Engineer: What is the target?

Analyst: A tail assembly chaperone, or possibly one domain of it. The site is mostly helical, with a hydrophobic surface bordered by polar side chains and loops.

Engineer: Here is the target sequence: MREFTTSAKVAQQAGDGNKLPDVKFKLDKVEMTCRAPKDAQLAYLVAAASTSRTQEDQVAAVLDFFEQTLDPMSLRVFRKRLLDTDDEFDFSDAMGIFTHVVEEWSARPTGSGSDS

And the starting design, a 70-residue minibinder: MKEIFTKETIRFLMLSLAIIHYRPRNKELAKAVAKRYPKTGFSEATKEYFKKNIPKLYRRIMKFIEKYGQ

Computed backbone of the complex, before any changes:
């Protein structure tokens, strides 16, 4: 039987300079935090981006991404609002948040990592 | 006005996030993701949306795609 062991040292091999920062945003004056994703979470997003997937499947993948990356307090608020029939917060708002998060991460300087 | 989210725009955001994450950590994976962008490009409506609403992200990602995509 092969044993696999997780290690905090392996997680740090990517280095702090290469890791995306957490993104903070406000949802109607509530401070929210989206934690930096790990490799596996992005692999699931790439799989869902396949041309064979429906738009509904891709929407679900974005919601799953938030389930995985919002800190527990933020997720509780996000989920409560999305699932409340009387709340106007809906998927288009969630996609706006996703767009913002992607933009924030795209703006992070990576030193000489740019292709310039 | 609320943003209009189509399959094209959602897919662009998902793949772009993967490129942003993988590029400094595993450039070969980032290149593989780049090959999943449409070779025919985006519709004109979608390009105008990107240029108006997320111009910096669009330019950065398309530069990478032009260099490493198929």
């Amino acid at each position: 039987m092969r044993e696999f062991t997780t290690s905090a040292k392996v997680a740090q091999q990517a280095g702090d300079g290469n890791k995306l920062p957490d993104v903070k945003f406000k949802l109607d004056k509530v401070e929210m935090t989206c934690r930096a994703p790990k490799d596996a979470q992005l692999a699931y997003l790439v799989a869902a981006a396949s041309t064979s997937r429906t738009q509904e499947d891709q929407v679900a993948a974005v919601l799953d991404f938030f389930e995985q990356t919002l800190d527990p307090m933020s997720l509780r608020v996000f989920r409560k609002r999305l699932l409340d029939t009387d709340d106007e917060f809906d998927f288009s708002d969630a996609m706006g948040i996703f767009t913002h998060v992607v933009e924030e991460w795209s703006a992070r300087p990576t030193g000489s990592g740019s292709d310039s | 006005m609320k943003e209009i989210f189509t399959k094209e725009t959602i897919r662009f955001l998902m793949l772009s996030l993967a490129i942003i994450h993988y590029r400094p950590r595993n450039k070969e994976l980032a290149k593989a993701v780049a090959k999943r962008y449409p070779k025919t490009g985006f519709s004109e409506a979608t390009k105008e949306y990107f240029k108006k609403n997320i111009p910096k992200l669009y330019r950065r990602i398309m530069k990478f795609i032009e260099k490493y995509g198929q």

How do they fit together?

Analyst: The binder's first helix lies along the site and supplies most of the contacts. Every structure and outcome here is computed by a model, not measured.

Engineer: Binder Arg11, in that helix, touches target Ala49 and hydrogen-bonds to its backbone. What's the binding verdict on R11L?

Analyst: Unfavorable: much weaker predicted binding. Leucine still touches Ala49 but cannot make the hydrogen bond, and binder Lys7 loses its bonds to the backbone of target Thr51 and Arg53. Disrupting these polar anchors probably explains the drop.

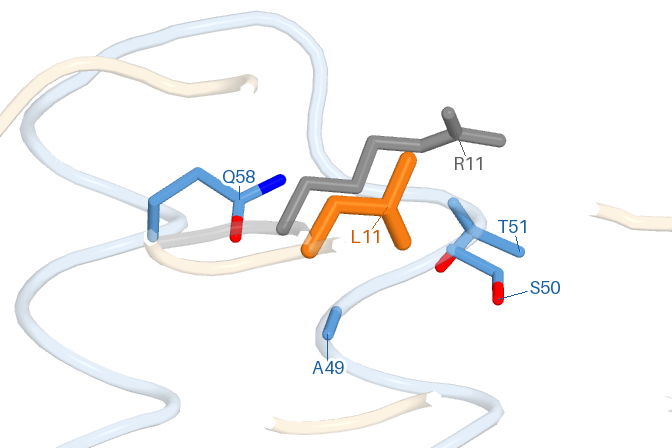
R11L beside target Ala49, Ser50, Thr51 and Gln58, with the old side chain gray, the new one orange and target residues blue. Here and below, any dashes link polar atoms that lie close in one sampled model; the text follows the consensus of the predictions, so the two can differ.

Engineer: Binder Ile19, also in the first helix, has no lasting target contact. How does I19V compare with the best design so far?

Analyst: It probably matches it. Valine makes no lasting contact either, so removing one carbon here seems to matter little. Ile19 stays.

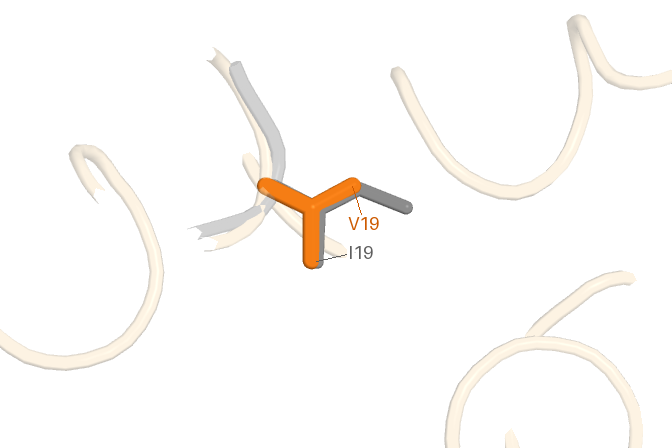
I19V, with no target residue near enough to draw.

Engineer: Binder His21 rests against target Lys38 and Leu42 and hydrogen-bonds to Asp39. Would binding suffer with H21Y?

Analyst: No, it is predicted to hold steady. Tyrosine also reaches target Leu20 and Pro37, but binder Tyr22 loses its bond to the backbone of target Ala43. Gains and losses may cancel, and His21 stays.

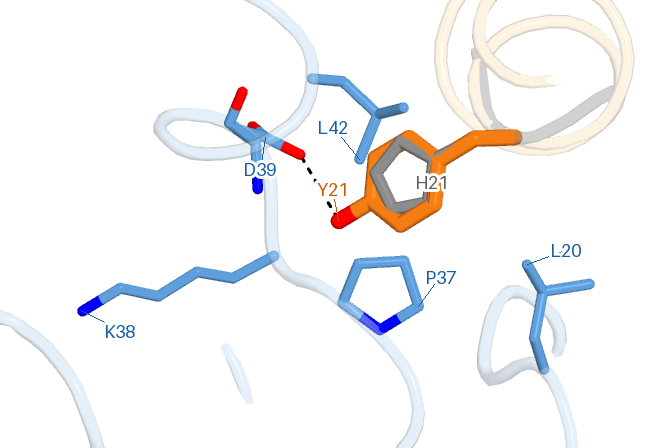
H21Y among target Leu20, Pro37, Lys38, Asp39 and Leu42.

Engineer: Binder Tyr22 leans on target Asp39 and Leu42 and hydrogen-bonds to the backbone of Asp39 and Ala43. What's the verdict on Y22P?

Analyst: Much weaker predicted binding, and the variant has no reliable placement on the target. Proline removes both ring and hydroxyl and tends to distort helices, any of which could contribute.

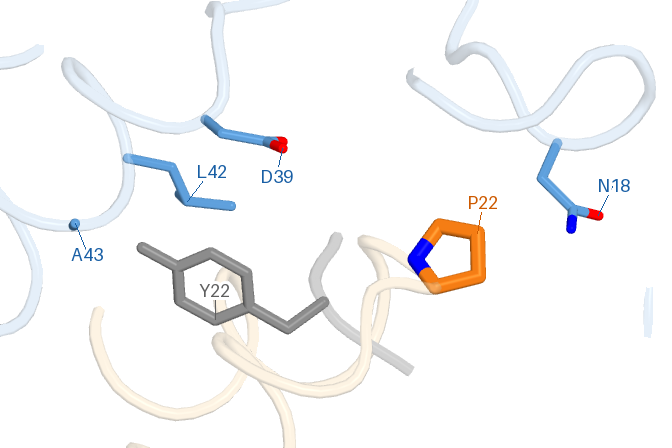
Y22P near target Asp39, Leu42 and Ala43.

Engineer: Binder Met14, mid-helix, nestles among target Leu45, Ala48, Ala49, Gln58, Val62 and Phe98. How does M14L measure up?

Analyst: It probably underperforms the best design so far. Leucine picks up target Ala61 but loses Ala48, Gln58 and Val62. Both side chains are hydrophobic, so shape is the likely issue: flexible, unbranched methionine seems to fill this pocket better.

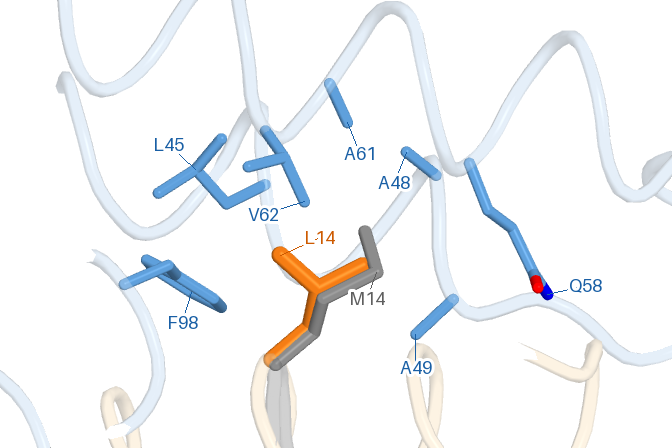
M14L among target Leu45, Ala48, Ala49, Val62 and Phe98.

Engineer: Next to it, binder Leu15 touches target Ala49. Would L15E hurt binding?

Analyst: Yes, predicted binding suffers badly, and the model cannot settle on a bound arrangement. Glutamate would put a charge against a nonpolar patch, plausibly giving up water with no partner to compensate.

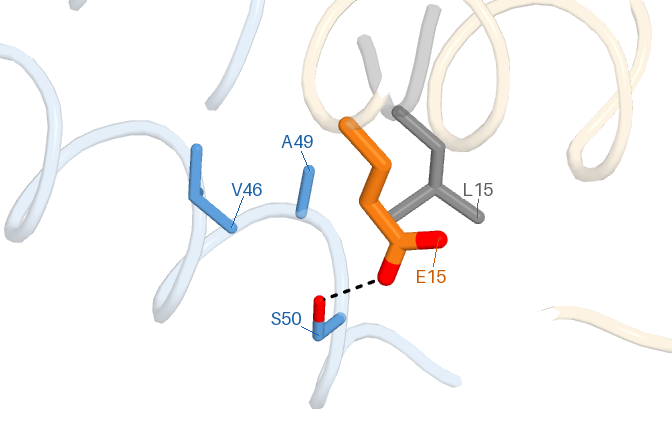
L15E near target Val46, Ala49 and Ser50.

Engineer: Binder Glu3, in the N-terminal loop, only grazes target Met95 and Gly96. What's the call on E3M?

Analyst: No real change in predicted binding. Methionine reaches target Thr99, but a contact from this peripheral loop position apparently adds little. Glu3 stays.

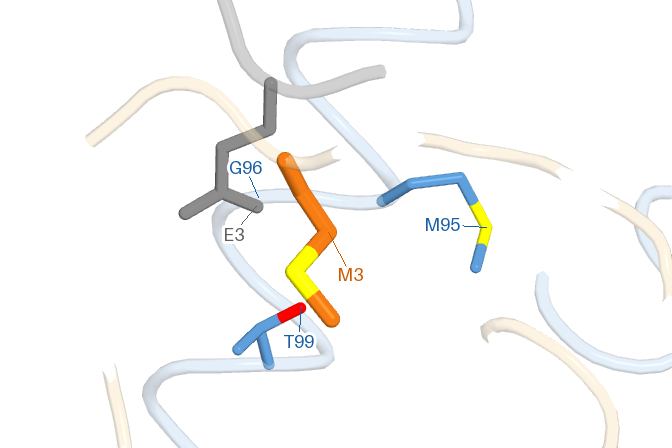
E3M near target Met95, Gly96 and Thr99.

Engineer: Binder Arg60, in the fourth helix, hydrogen-bonds to the backbone of target Ser106. How does R60K compare?

Analyst: It probably outperforms the best design so far, and it is carried forward. Lysine makes the same bond and keeps the positive charge, so the contacts don't explain the gain.

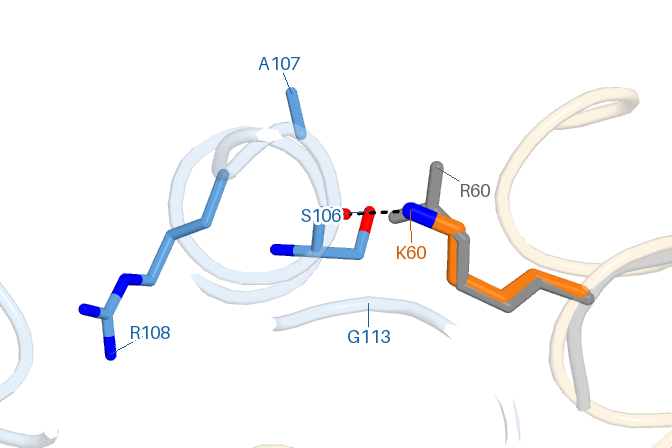
R60K near target Ser106, Ala107 and Arg108.

Engineer: Binder Lys60 now holds that bond to target Ser106. Would binding suffer with K60Y?

Analyst: Yes, it is expected to. Tyrosine finds no lasting contact, and a new salt bridge between binder Lys27 and target Asp115 doesn't make up the difference. A flexible hydrogen-bond donor probably reaches the Ser106 backbone more easily than a rigid ring. Lys60 stays.

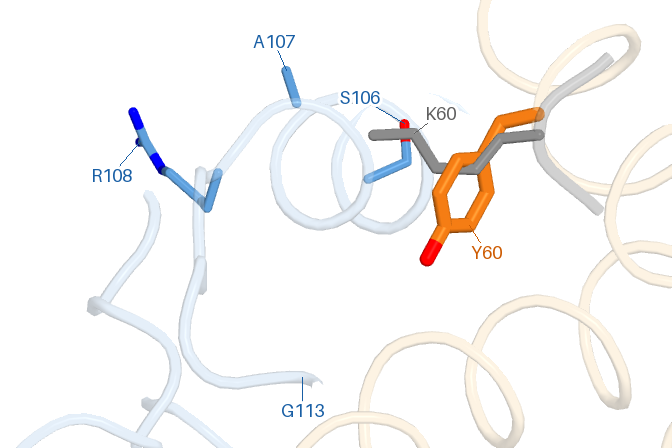
K60Y near target Ser106, Ala107 and Arg108.

Engineer: Binder Lys7, early in the first helix, touches target Thr51 and Gln58 and hydrogen-bonds to the backbone of Thr51 and Arg53. Its own backbone bonds to target Gln55. What's the verdict on K7I?

Analyst: Unfavorable: weaker predicted binding. Isoleucine retains only the contact with Gln58, and all those hydrogen bonds go. The target's loop backbone likely needs a polar partner, which a hydrocarbon side chain cannot provide.

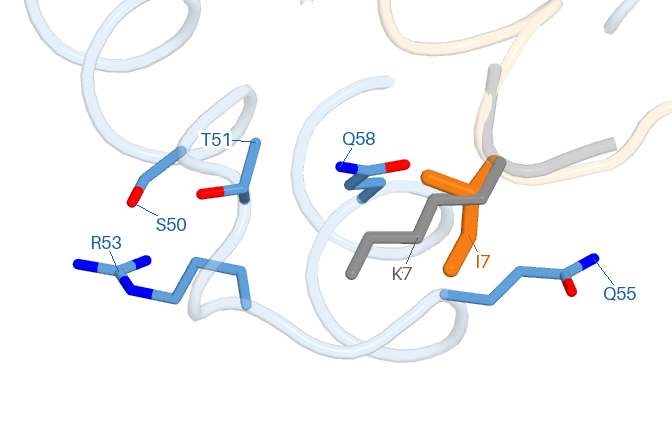
K7I near target Thr51, Arg53, Gln55 and Gln58.

Engineer: Back to binder His21, with its contacts to target Lys38, Asp39 and Leu42. How does H21Q compare?

Analyst: It probably beats the best design so far, and it joins Lys60 in the design. Glutamine gives up the Asp39 bond and lies against target Pro37, Leu42 and Trp105, while binder Arg25 gains a bond to the Pro37 backbone. A slim, neutral side chain may fit this spot better than either ring.

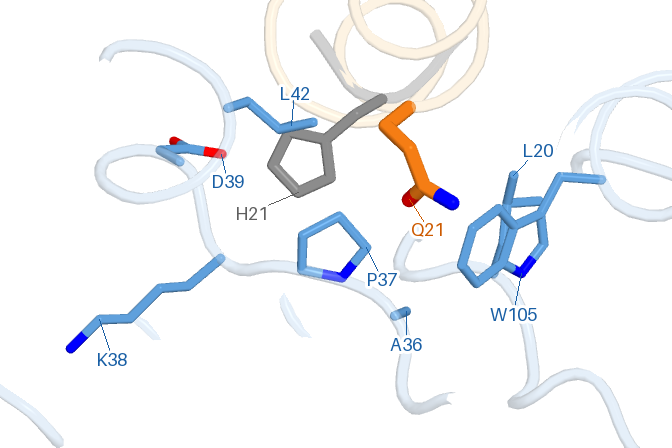
H21Q among target Pro37, Asp39, Leu42 and Trp105.

Engineer: Binder Phe5, in the N-terminal loop, sits against target Ser92 and Met95, and its backbone bonds to Gln55. Would F5N cost binding?

Analyst: Yes, a great deal in the prediction. Asparagine keeps no lasting target contact, and binder Met14 loses touch with target Val62. The aromatic ring probably anchors this end of the binder in a way a small polar group cannot.

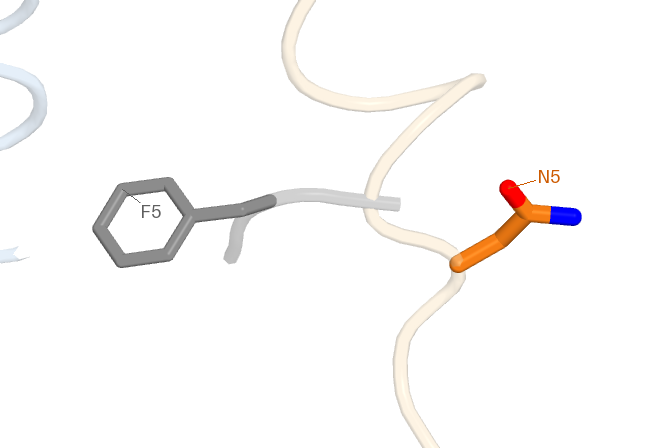
F5N, with the old binder overlaid on the new pose and no target residue near enough to draw.

Engineer: Binder Tyr22 still touches target Asp39 and Leu42 and bonds to the backbone of Asp39 and Ala43. What's the verdict on Y22F?

Analyst: Much weaker predicted binding. Phenylalanine keeps the ring contacts but loses both hydrogen bonds. The only chemical difference is the hydroxyl, so that group appears essential, and its absence may also account for part of the proline result.

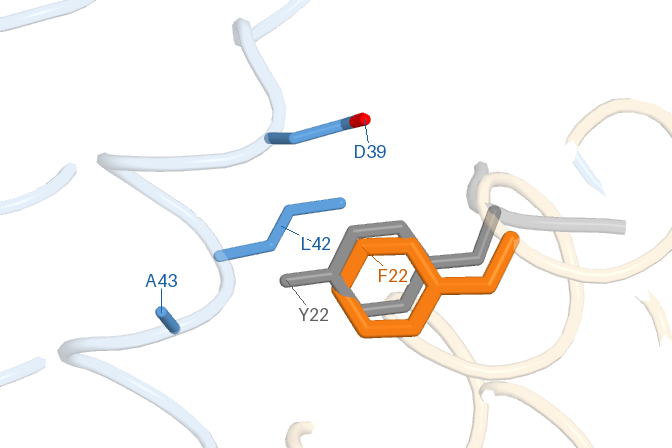
Y22F beside target Asp39, Leu42 and Ala43.

Engineer: Binder Gln21 lies against target Pro37, Leu42 and Trp105. How does Q21E measure up?

Analyst: It probably falls far below the best design so far. Glutamate touches target Leu20 and Leu42, loses Pro37 and Trp105, and brings a negative charge close to Asp39. Its shape is nearly that of glutamine, so repulsion is the likely cause. Gln21 stays.

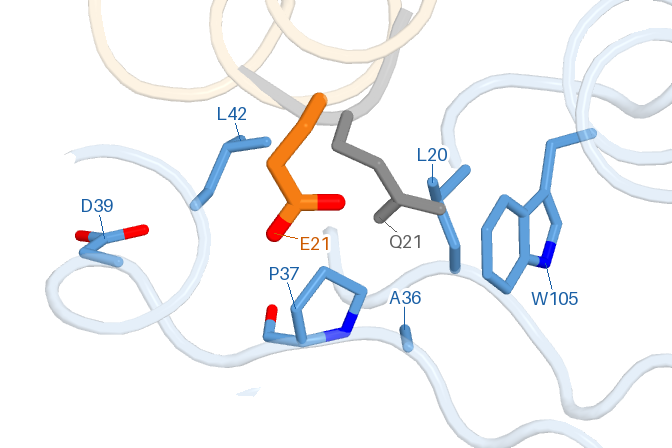
Q21E among target Leu20, Pro37, Asp39, Leu42 and Trp105.

Engineer: Binder Ile20, late in the first helix, rests on target Trp105 and Ser106. Would binding suffer with I20H?

Analyst: Yes, the predicted loss is large. Histidine still touches Ser106 and hydrogen-bonds to the Trp105 backbone, but no longer nestles against that tryptophan. The new bond seems a poor trade for the hydrophobic fit.

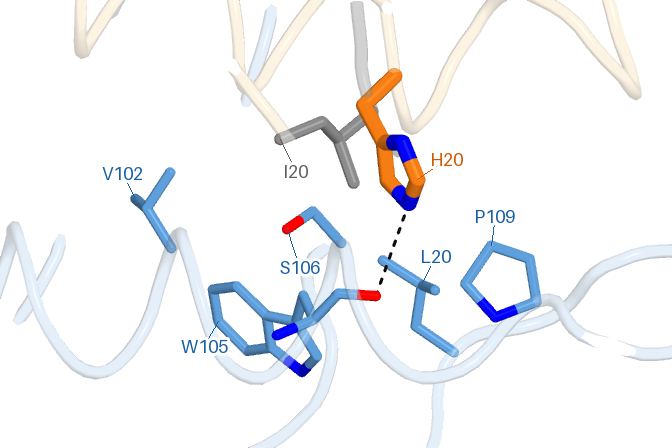
I20H near target Val102, Trp105 and Ser106.

Engineer: Binder Ala18, in the same helix, just brushes target Leu42 and Val46. What's the call on A18K?

Analyst: Much weaker predicted binding, with no dependable bound structure. A long, charged side chain probably has no room against those hydrophobic residues. A position with little contact can still need to stay small.

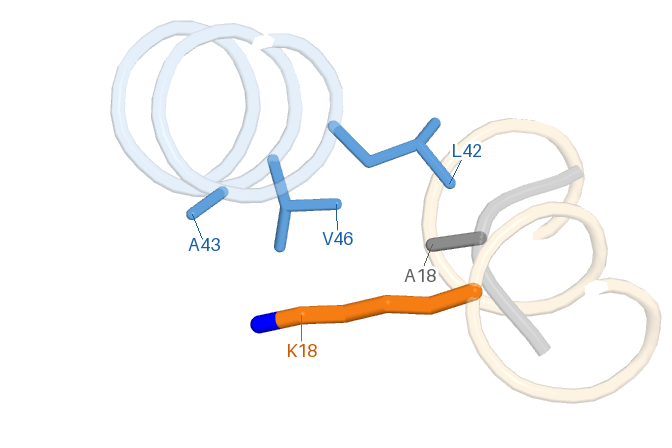
A18K near target Leu42, Ala43 and Val46.

Engineer: Binder Lys7 touches target Thr51 and Gln58 and bonds to the backbone of Thr51 and Arg53. How does K7Q compare?

Analyst: It probably outperforms the best design so far, and it is kept. Glutamine lets go of Thr51 but retains the Arg53 bond, lies against target Gln55 and Gln58, and hydrogen-bonds to Gln58. Taken with the isoleucine variant, this suggests that hydrogen bonding matters here more than positive charge.

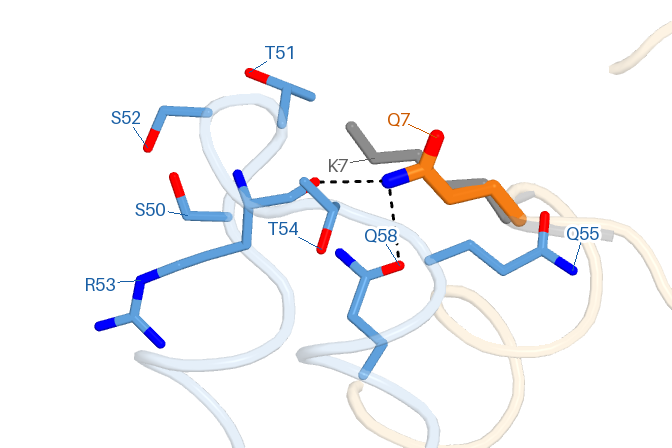
K7Q near target Thr51, Arg53, Gln55 and Gln58.

Engineer: Which design comes out best overall?

Analyst: The one combining R60K, H21Q and K7Q. Its predicted binding is far better than the start's, and the model is confident in its interface. Its sequence is: MKEIFTQETIRFLMLSLAIIQYRPRNKELAKAVAKRYPKTGFSEATKEYFKKNIPKLYRKIMKFIEKYGQ

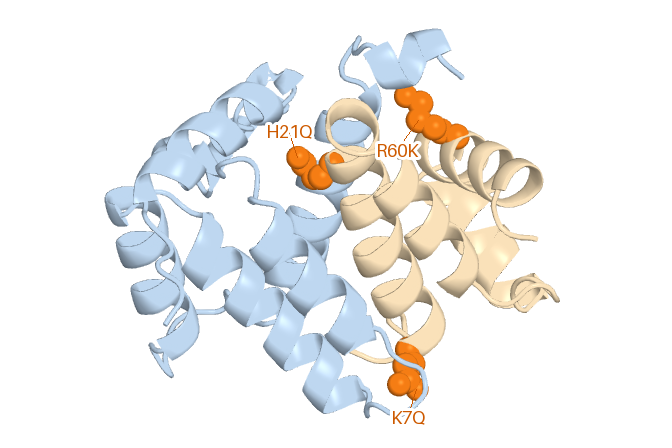
The final complex, with the target pale blue, the binder pale orange and the side chains changed from the start as orange spheres.

Engineer: So what does this target want from a binder?

Analyst: The predictions favor a helix with a closely fitted hydrophobic face. On the binder, that means flexible Met14 in the pocket around target Leu45, Val62 and Phe98, nonpolar Leu15 against target Val46 and Ala49, a small residue at 18, and Ile20 against target Trp105. Binder Leu13 and Leu17 extend that face, though no variant tests them. Aromatic Phe5 holds the binder's N-terminal end, finishing against target Phe91.

Around that face, they favor side chains that hydrogen-bond to the target's backbone: binder Gln7 to Arg53, Arg11 to Ala49, the Tyr22 hydroxyl to Asp39 and Ala43, and Lys60 to Ser106. At binder position 21, neutral glutamine does best, while positions 3 and 19 tolerate the substitutions tried.

They disfavor removing those polar anchors, putting charge or polar groups on the hydrophobic face, branching at binder position 14, proline at 22, and a negative charge beside target Asp39.